Side-chain changes in a minibinder against a Bartonella DUF1045 protein

A surface that mixes positive charges, aromatic rings and exposed backbone is a demanding one to cover, because polar groups that lose their water need new partners. Such is the site here, on a DUF1045 domain-containing protein from an unclassified Bartonella, and the binder is a 63-residue chain with three helices. All structures and outcomes come from computational assessment of the interface, with no experimental measurement.

Target sequence: MRAAIYFTPDKNHPITTKATSWLGRDAFNSANTISSPNNKDLTLIKSPARYGFHATIKAPFELDVSYGIDDVAKALMDFCAINKSFKLPNIKIGKLGSFFALVPEFCPDELSNLEARTVKQFEIYRAPLSDEDIKRRNPQSLSDRQKDNLTAYGYPYIFEDFRFHMTLTGPVEHQIQDEVEEQLNTYFYEFLGKDLDFDGLALFIEREHKGSFYCHSYFKLAKT

Starting binder: MDPAEREELIDQLRELAEELADLMASGGFEQAEDVWERMKELAREYFGDDDEAVWEFLAALFQ

Co-folded model of the target and the binder:
Amino acid sequence: MRAAIYFTPDKNHPITTKATSWLGRDAFNSANTISSPNNKDLTLIKSPARYGFHATIKAPFELDVSYGIDDVAKALMDFCAINKSFKLPNIKIGKLGSFFALVPEFCPDELSNLEARTVKQFEIYRAPLSDEDIKRRNPQSLSDRQKDNLTAYGYPYIFEDFRFHMTLTGPVEHQIQDEVEEQLNTYFYEFLGKDLDFDGLALFIEREHKGSFYCHSYFKLAKT
Amino acid sequence: MDPAEREELIDQLRELAEELADLMASGGFEQAEDVWERMKELAREYFGDDDEAVWEFLAALFQ
Repeated sequence: MRAAIYFTPDKNHPITTKATSWLGRDAFNSANTISSPNNKDLTLIKSPARYGFHATIKAPFELDVSYGIDDVAKALMDFCAINKSFKLPNIKIGKLGSFFALVPEFCPDELSNLEARTVKQFEIYRAPLSDEDIKRRNPQSLSDRQKDNLTAYGYPYIFEDFRFHMTLTGPVEHQIQDEVEEQLNTYFYEFLGKDLDFDGLALFIEREHKGSFYCHSYFKLAKT
Repeated sequence: MDPAEREELIDQLRELAEELADLMASGGFEQAEDVWERMKELAREYFGDDDEAVWEFLAALFQ
């Protein structure tokens, strides 16, 4: 079983409803079957649907044998009670190599600081990486800083290498990327160019190897 | 293609697809692009330079 700490808007937020329909999967309700309006071969949609609508704050990790998932959930509740909410500025559709995500115009200091506190505070719950997991990270392709991060925290793309995004597609064939971008801009139009409240953190779990991630618990941050 | 070679190709592509999904979810965008290019290169060993056929094979495999 793996755990992860994600940002996702409240389950009742209009953007959550839109994104859940886009992905064709509801991470808050495992029993739902949803028809995606973009459930086509043009984008590998199934890949991001496995995680649900989210942004990674602490990447998926195996739980250390000393802890249960309820220990992490209690710690996350206490953590959220003393960390203030903030705004993600001017949400837009971003192209990240061959795939698309919702991204803020820039990463505010509050977000970078929260990511760093989250990664550090929850490290104690992480089991050591297996040899297979280390090989999958391809350490030879990593910078010296990313190798240090991998060794210390089990994941290379943290702190200075942290890049906030909410994934919407898998890889998109180059010839149709403009069409998919236009479709996403139309679909999410009512939310684009506006701030999005970062007002909670969620504990997500993958109960079975290669299974979907589900929202186990959701905690509001302290009001600004 | 030999059935054993085809099964090995599919197994390799499935492992790469899992790595790709984790990288995309967690912000490893440059490495995710490298994995995606590696998946296309691996498929080209069997389908040649037909980019549409390569994409259709990969899309069908991971739908």

Each design is compared with the best one so far, the working design, which at first is the starting binder.

With G27W/W55Y, the binder is far less likely to bind, by the model. Its loop residue Gly27 had made a backbone hydrogen bond to the target's Arg163, and Trp55 in helix 3 lay against the target's Asp41, Leu42 and Glu173. The variant cannot be placed reliably. Tryptophan may crowd the loop, but the two changes are not tested separately.

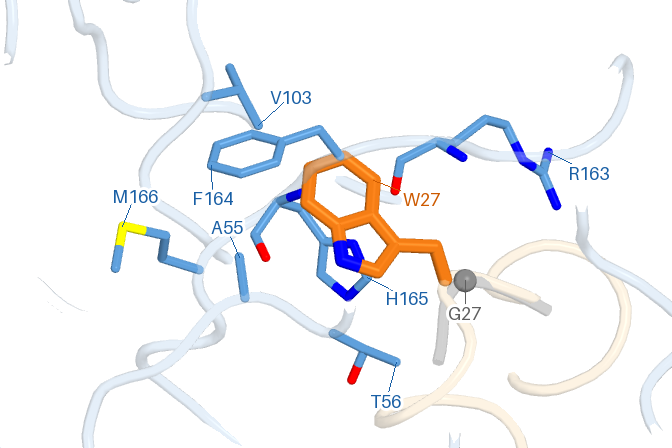
G27W laid onto the earlier pose near the target's Thr56, Arg163 and His165, with the old side chain gray, the new one orange and target residues blue. Only one of the repeated predictions is pictured each time, with dashes for its possible hydrogen bonds; some don't hold up in repeat predictions, and the text doesn't count them.

S26H is predicted to boost binding. Ser26, at the end of the binder's first helix, touched only the target's Tyr155. Histidine keeps a backbone hydrogen bond there, adds a hydrogen bond to the target's Tyr6, and nestles among its Tyr51, Thr56, Ala59 and Pro60. A polar ring apparently fills a pocket that serine left partly empty. This becomes the working design.

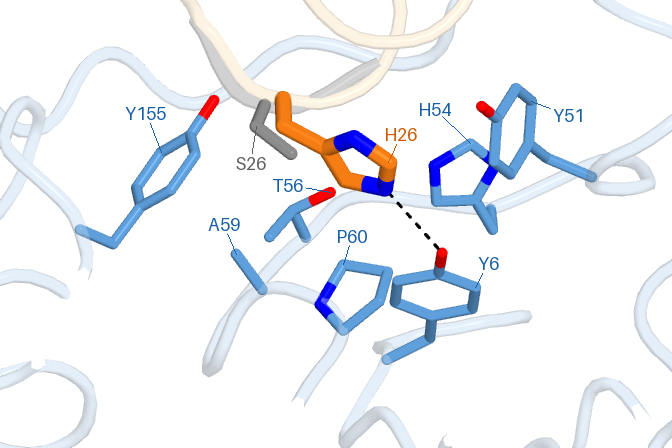
S26H among the target's Tyr6, Tyr51, Pro60 and Tyr155.

E18Q/A21D/E30A/E33A underperforms in silico. The binder's new Asp21 hydrogen-bonds to the target's Ser47, but Gln18 gives up the salt bridge to Lys210. In helix 2, the alanines forfeit Glu30's salt bridge to the target's Arg163 and Glu33's hydrogen bonds to its Ser98. These losses plausibly outweigh the gain.

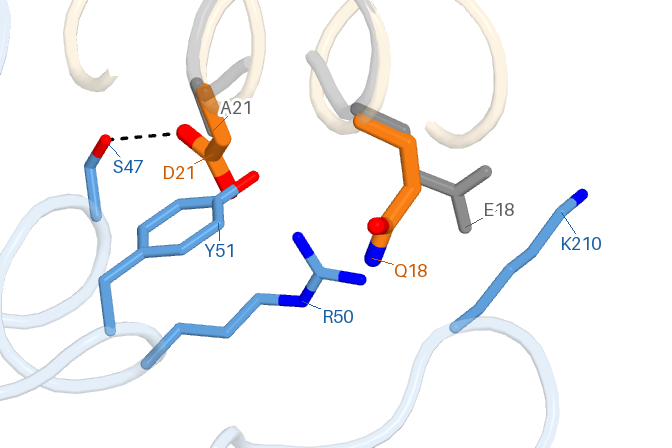
E18Q and A21D near the target's Ser47, Tyr51 and Lys210.

Under M24W/A25W/E30Y/A59H, the modelled interface deteriorates sharply. Both helix 1 tryptophans find contacts, including the target's Thr167, and the binder's His59 reaches the backbone of the target's Lys40. However, backbone hydrogen bonds from binder positions 24 and 25 to Thr167 and His54 disappear, as does position 30's salt bridge. The large rings may hinder a close approach.

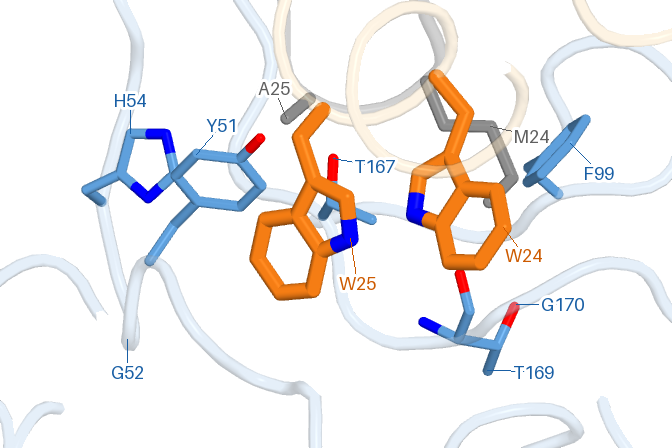
M24W and A25W beside the target's Tyr51, His54, Phe99 and Thr167.

E30D/Q31N is predicted to bind worse. Each change shortens a helix 2 side chain by one carbon. Asp30 no longer pairs with the target's Arg163, while Asn31 keeps the hydrogen bond to its Tyr157 but drops those to Ser141 and the Arg137 backbone. The chemistry is conserved, so reach is the likely problem.

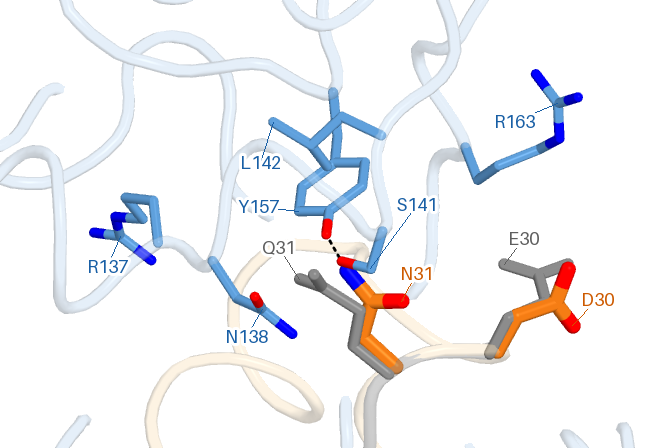
E30D and Q31N near the target's Arg137, Ser141, Tyr157 and Arg163.

E18D/D22S/E30R/D51E leaves predicted binding about the same. The binder's Asp18 still pairs with the target's Lys210, Ser22 loses a salt bridge to Arg137, and Glu51 stays off the interface. Arg30 trades the target's Arg163 for a hydrogen bond to its Ser141 backbone. The contacts do not fully explain this tolerance, but the Arg163 salt bridge appears dispensable here. The working design stays.

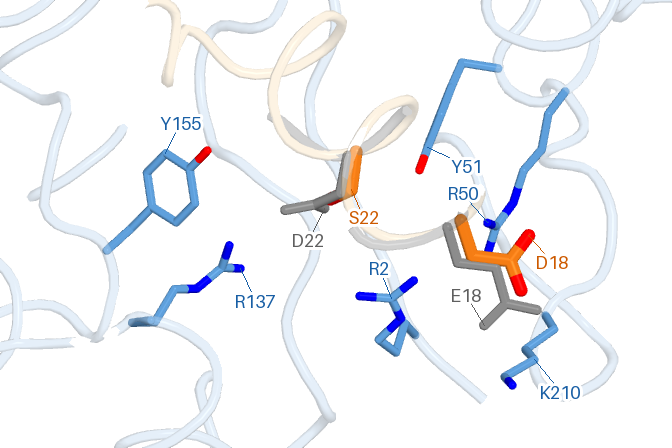
E18D and D22S near the target's Tyr51, Arg137 and Lys210.

With L20Y/M24E/A25N/A59N, the modelled interface improves. In helix 1, Glu24 gives up methionine's packing on the target's Gly170 and Pro171 but stays against Phe99 and hydrogen-bonds to Ser47. The binder's Asn25 retains its backbone bonds to the target's His54 and Thr56 and adds a hydrogen bond to Thr167. Binder residues Tyr20 and Asn59 keep their predecessors' partners, the target's Pro171 and Thr43. Pairing with the target's hydroxyls may be what helps, though no change is isolated. All four are carried forward.

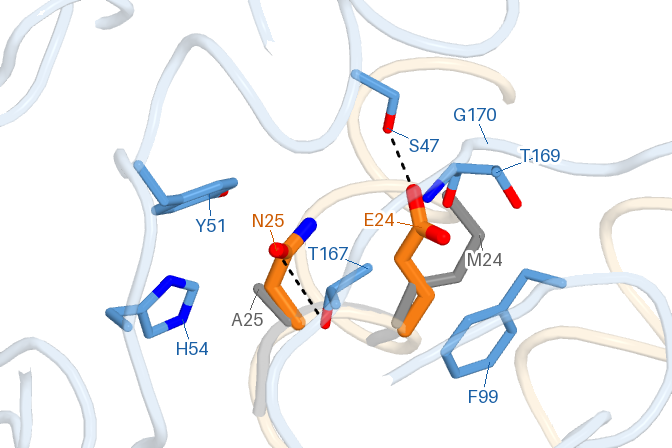
M24E and A25N near the target's Ser47, His54, Phe99 and Thr167.

D22E/W55R outperforms the working design in silico and replaces it. Where Asp22 paired with the target's Arg137, the longer Glu22 reaches Arg2 and hydrogen-bonds to Tyr51. Arg55 sheds tryptophan's packing on the target's Leu44, Val172 and Ile176, keeping only Glu173. Meanwhile the binder's Phe62 gains backbone-to-backbone hydrogen bonds with the target's Ile45 and Lys46, and Asn25 bonds to Ser47. Removing the bulky ring may let helix 3 settle, although Glu22 could equally be responsible.

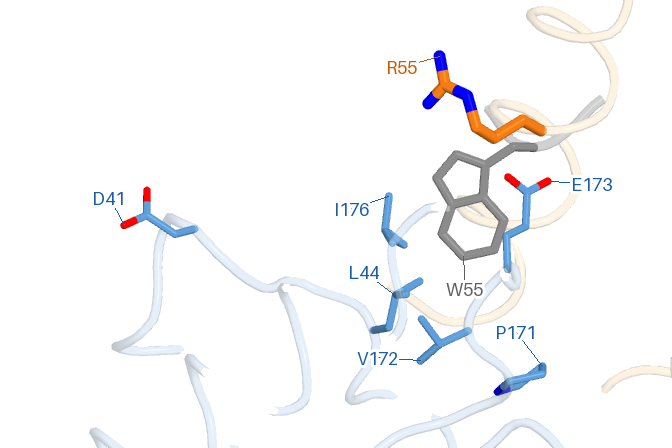
W55R beside the target's Leu44, Val172, Glu173 and Ile176.

E24M/N25A/F29L/Q63E is predicted to diminish binding. Restoring methionine and alanine to the binder removes their predecessors' hydrogen bonds to the target's Ser47, along with Asn25's to Thr167. In helix 2, Leu29 loses phenylalanine's contact with the target's His165, while the terminal Glu63 rests on its Lys46. The result fits a preference for polar residues at 24 and 25, but the lost ring may also matter.

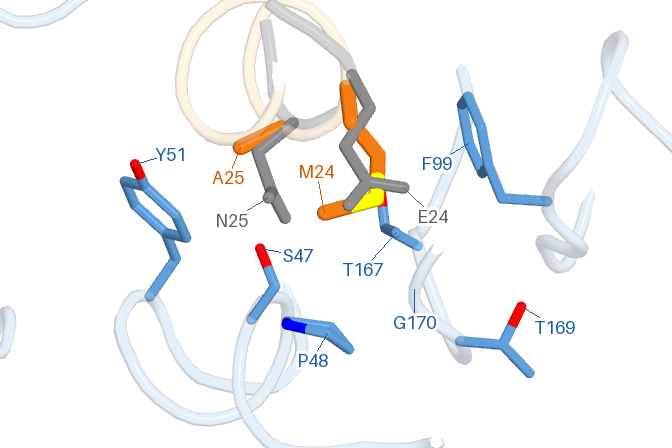
E24M and N25A near the target's Ser47, Tyr51, Phe99 and Thr167.

Q31H/N59F makes the binder less likely to bind, by the model. His31 merely leans on the target's Arg137, without glutamine's hydrogen bonds to that residue, Ser141 and Tyr157. The binder's Phe59 moves from the target's Leu44 to Pro171, Val172 and Glu173, and Glu24 loses its bond to Ser47. The added packing apparently cannot replace the polar contacts.

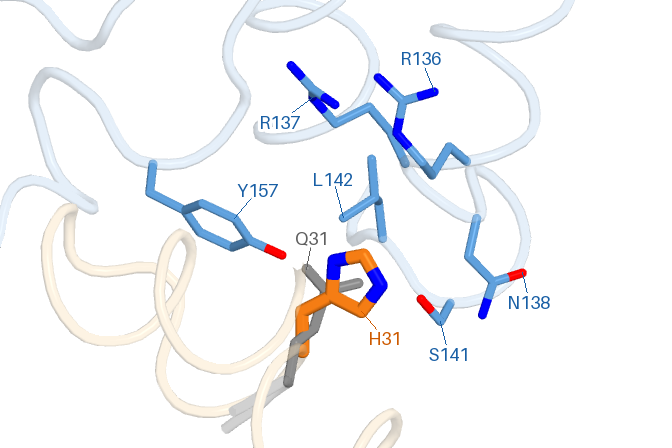
Q31H near the target's Arg137, Ser141 and Tyr157.

Q63A makes no appreciable difference in silico and is not kept. The binder's last residue only grazes the target's Thr43, Leu44 and Lys46 in either form, so its amide seems to add little.

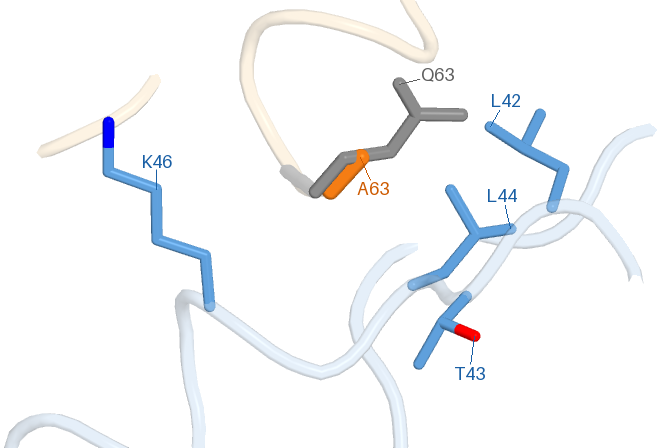
Q63A near the target's Thr43, Leu44 and Lys46.

The binder with E24H/F62H is predicted to bind worse. His24 preserves the hydrogen bond to the target's Ser47 but no longer touches Thr167. Near the end of helix 3, His62 leaves the target's Pro171 for Leu42, Thr43 and Lys46, and the backbone pairing with Ile45 and Lys46 is gone. Phenylalanine may be what holds this end in register.

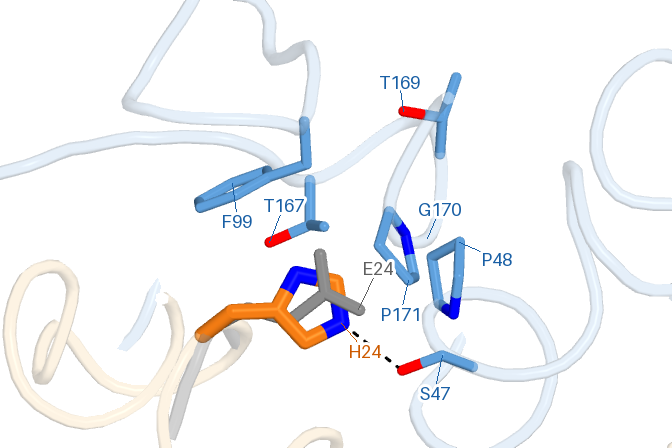
E24H near the target's Ser47, Phe99, Thr167 and Pro171.

A21S leaves the modelled interface about as good as before. The binder's Ala21 already touches the target's Ser47, and serine adds a hydrogen bond to it, perhaps worth no more than the bond to water it replaces. Alanine stays.

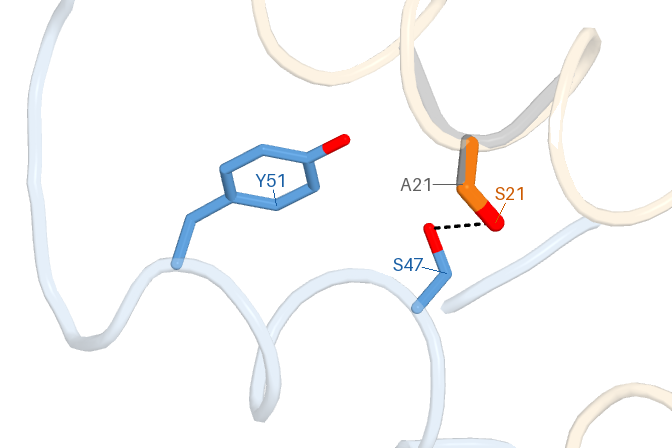
A21S beside the target's Ser47 and Tyr51.

D51P is neutral for predicted binding and is not adopted. Neither aspartate nor proline at this position in the binder's third helix makes lasting contact with the target.

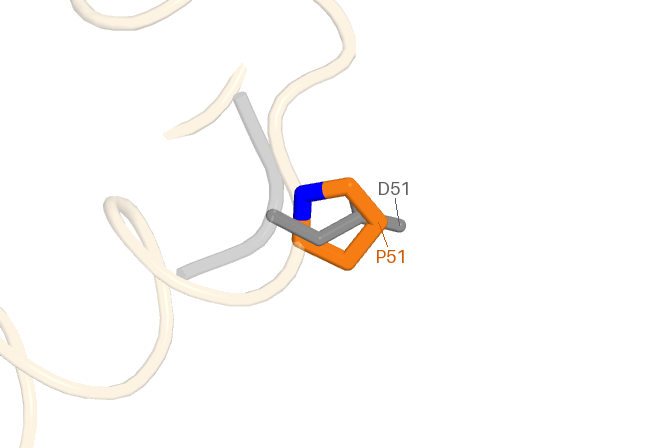
D51P, with no target residue close enough to be drawn.

E22K/Q63L underperforms badly in silico. The binder loses Glu22's links to the target's Arg2 and Tyr51, and Lys22 sits near the like-charged Arg136. Its His26 also loses packing on the target's Tyr6, while Leu63 makes no stable contact. Since alanine is tolerated at 63, the charge reversal is the likelier cause.

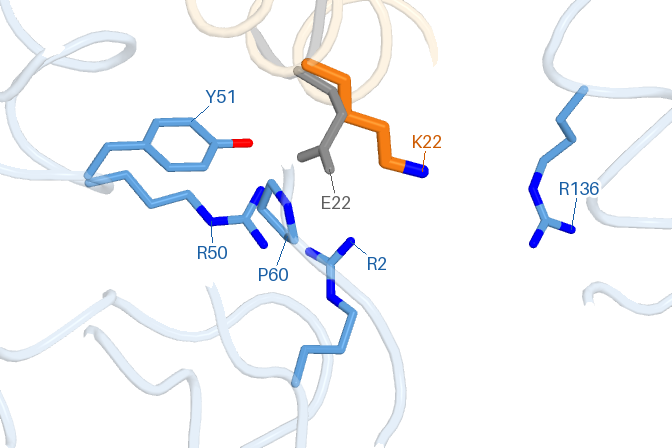
E22K near the target's Arg2, Arg50, Tyr51 and Arg136.

E18A/F29L/W36I/F62Y is predicted to diminish binding greatly. The binder's Ala18 abandons the target's Lys210, Leu29 again misses His165, and Ile36 keeps tryptophan's contact with Pro171. Tyr62 loses the target's Pro171 and the backbone pairing with Ile45, though a backbone bond to Lys46 remains. The binder's Gly27 and Glu30 also release the target's Arg163. With losses so widespread, no single change can be blamed.

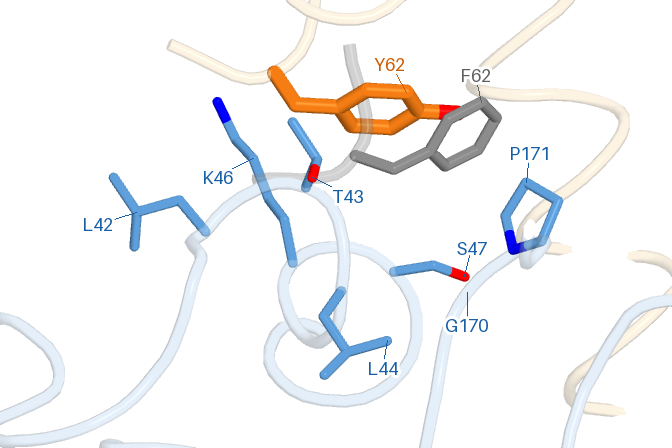
F62Y near the target's Thr43, Lys46 and Pro171.

With E22P/L23Y/E24D/L61Q, the binder is much less likely to bind, by the model, and its pose shifts. Pro22 loses the target's Arg2 and Tyr51 and may distort helix 1. The shorter Asp24 keeps the target's Ser47 but leaves Phe99, Thr167 and His165. The binder's Tyr23 gains a hydrogen bond to the target's Arg137 backbone, evidently too little to compensate, and Gln61 drops a faint contact with Lys46.

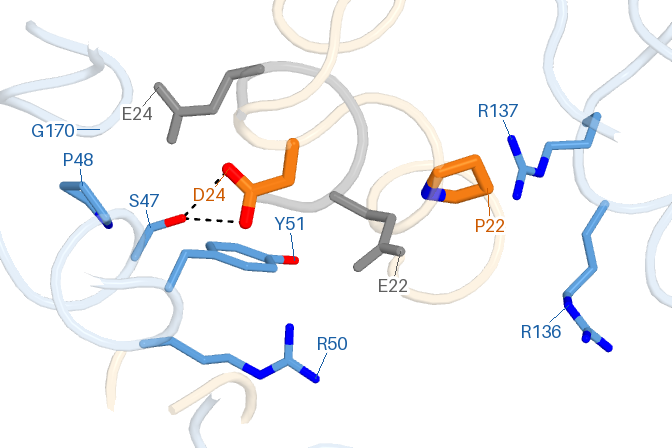
E22P and E24D near the target's Ser47, Tyr51 and Arg137.

The modelled interface deteriorates with E18Q/L61I. Gln18 holds the target's Lys210 through a hydrogen bond in place of a salt bridge. Ile61 loses a marginal contact with the target's Lys46, and the neighboring Phe62 loses its backbone pairing. Either the missing charge or a disturbance of helix 3 by branched isoleucine could account for this.

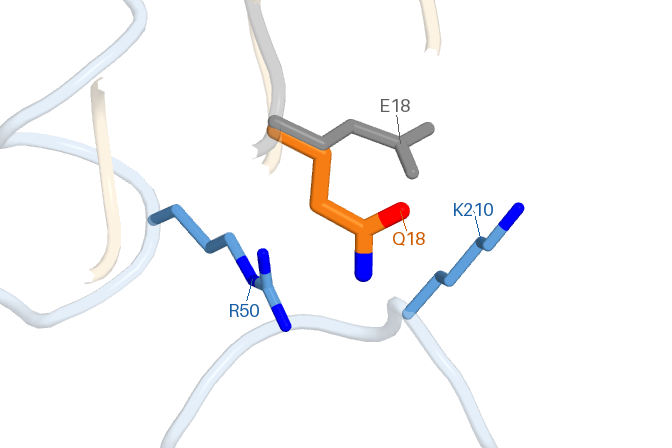
E18Q near the target's Arg50 and Lys210.

The best design overall carries L20Y/D22E/M24E/A25N/S26H/W55R/A59N. It is predicted to bind far better than the starting binder, and its interface is modelled with confidence.

Final binder: MDPAEREELIDQLRELAEEYAELENHGGFEQAEDVWERMKELAREYFGDDDEAVREFLNALFQ

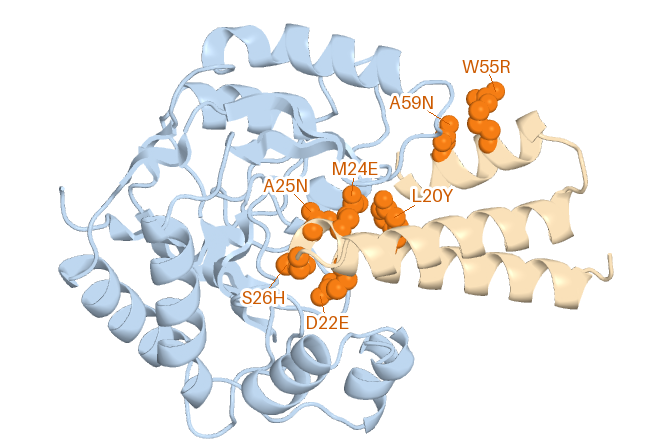
The final complex, with the target pale blue, the binder pale orange and side chains that differ from the start as orange spheres.

The predictions favor a binder anchored by the end of helix 1. Histidine at 26, the only improvement shown in isolation, fills the pocket by the target's Tyr6 and Tyr155. Glutamate at 24 and asparagine at 25 suit the target's Ser47 and Thr167, while acids at 18 and 22 meet its Lys210 and Arg2. After Gly27, helix 2 does best with phenylalanine at 29 against the target's Leu96, Phe99 and His165, and glutamine at 31 reaching Ser141 and Tyr157. The binder's Glu30 and Glu33 add contacts with the target's Arg163 and Ser98. In helix 3, the favored design has arginine at 55 and phenylalanine at 62, whose backbone pairs with the target's Ile45 and Lys46. Binder positions 21, 51 and 63 tolerate the single changes tried.

The predictions disfavor designs with tryptophan at 24, 25 or 27, lysine or proline at 22, no charge at 18, or replacements for Phe29, Gln31 or Phe62, although all of these were tried alongside other changes.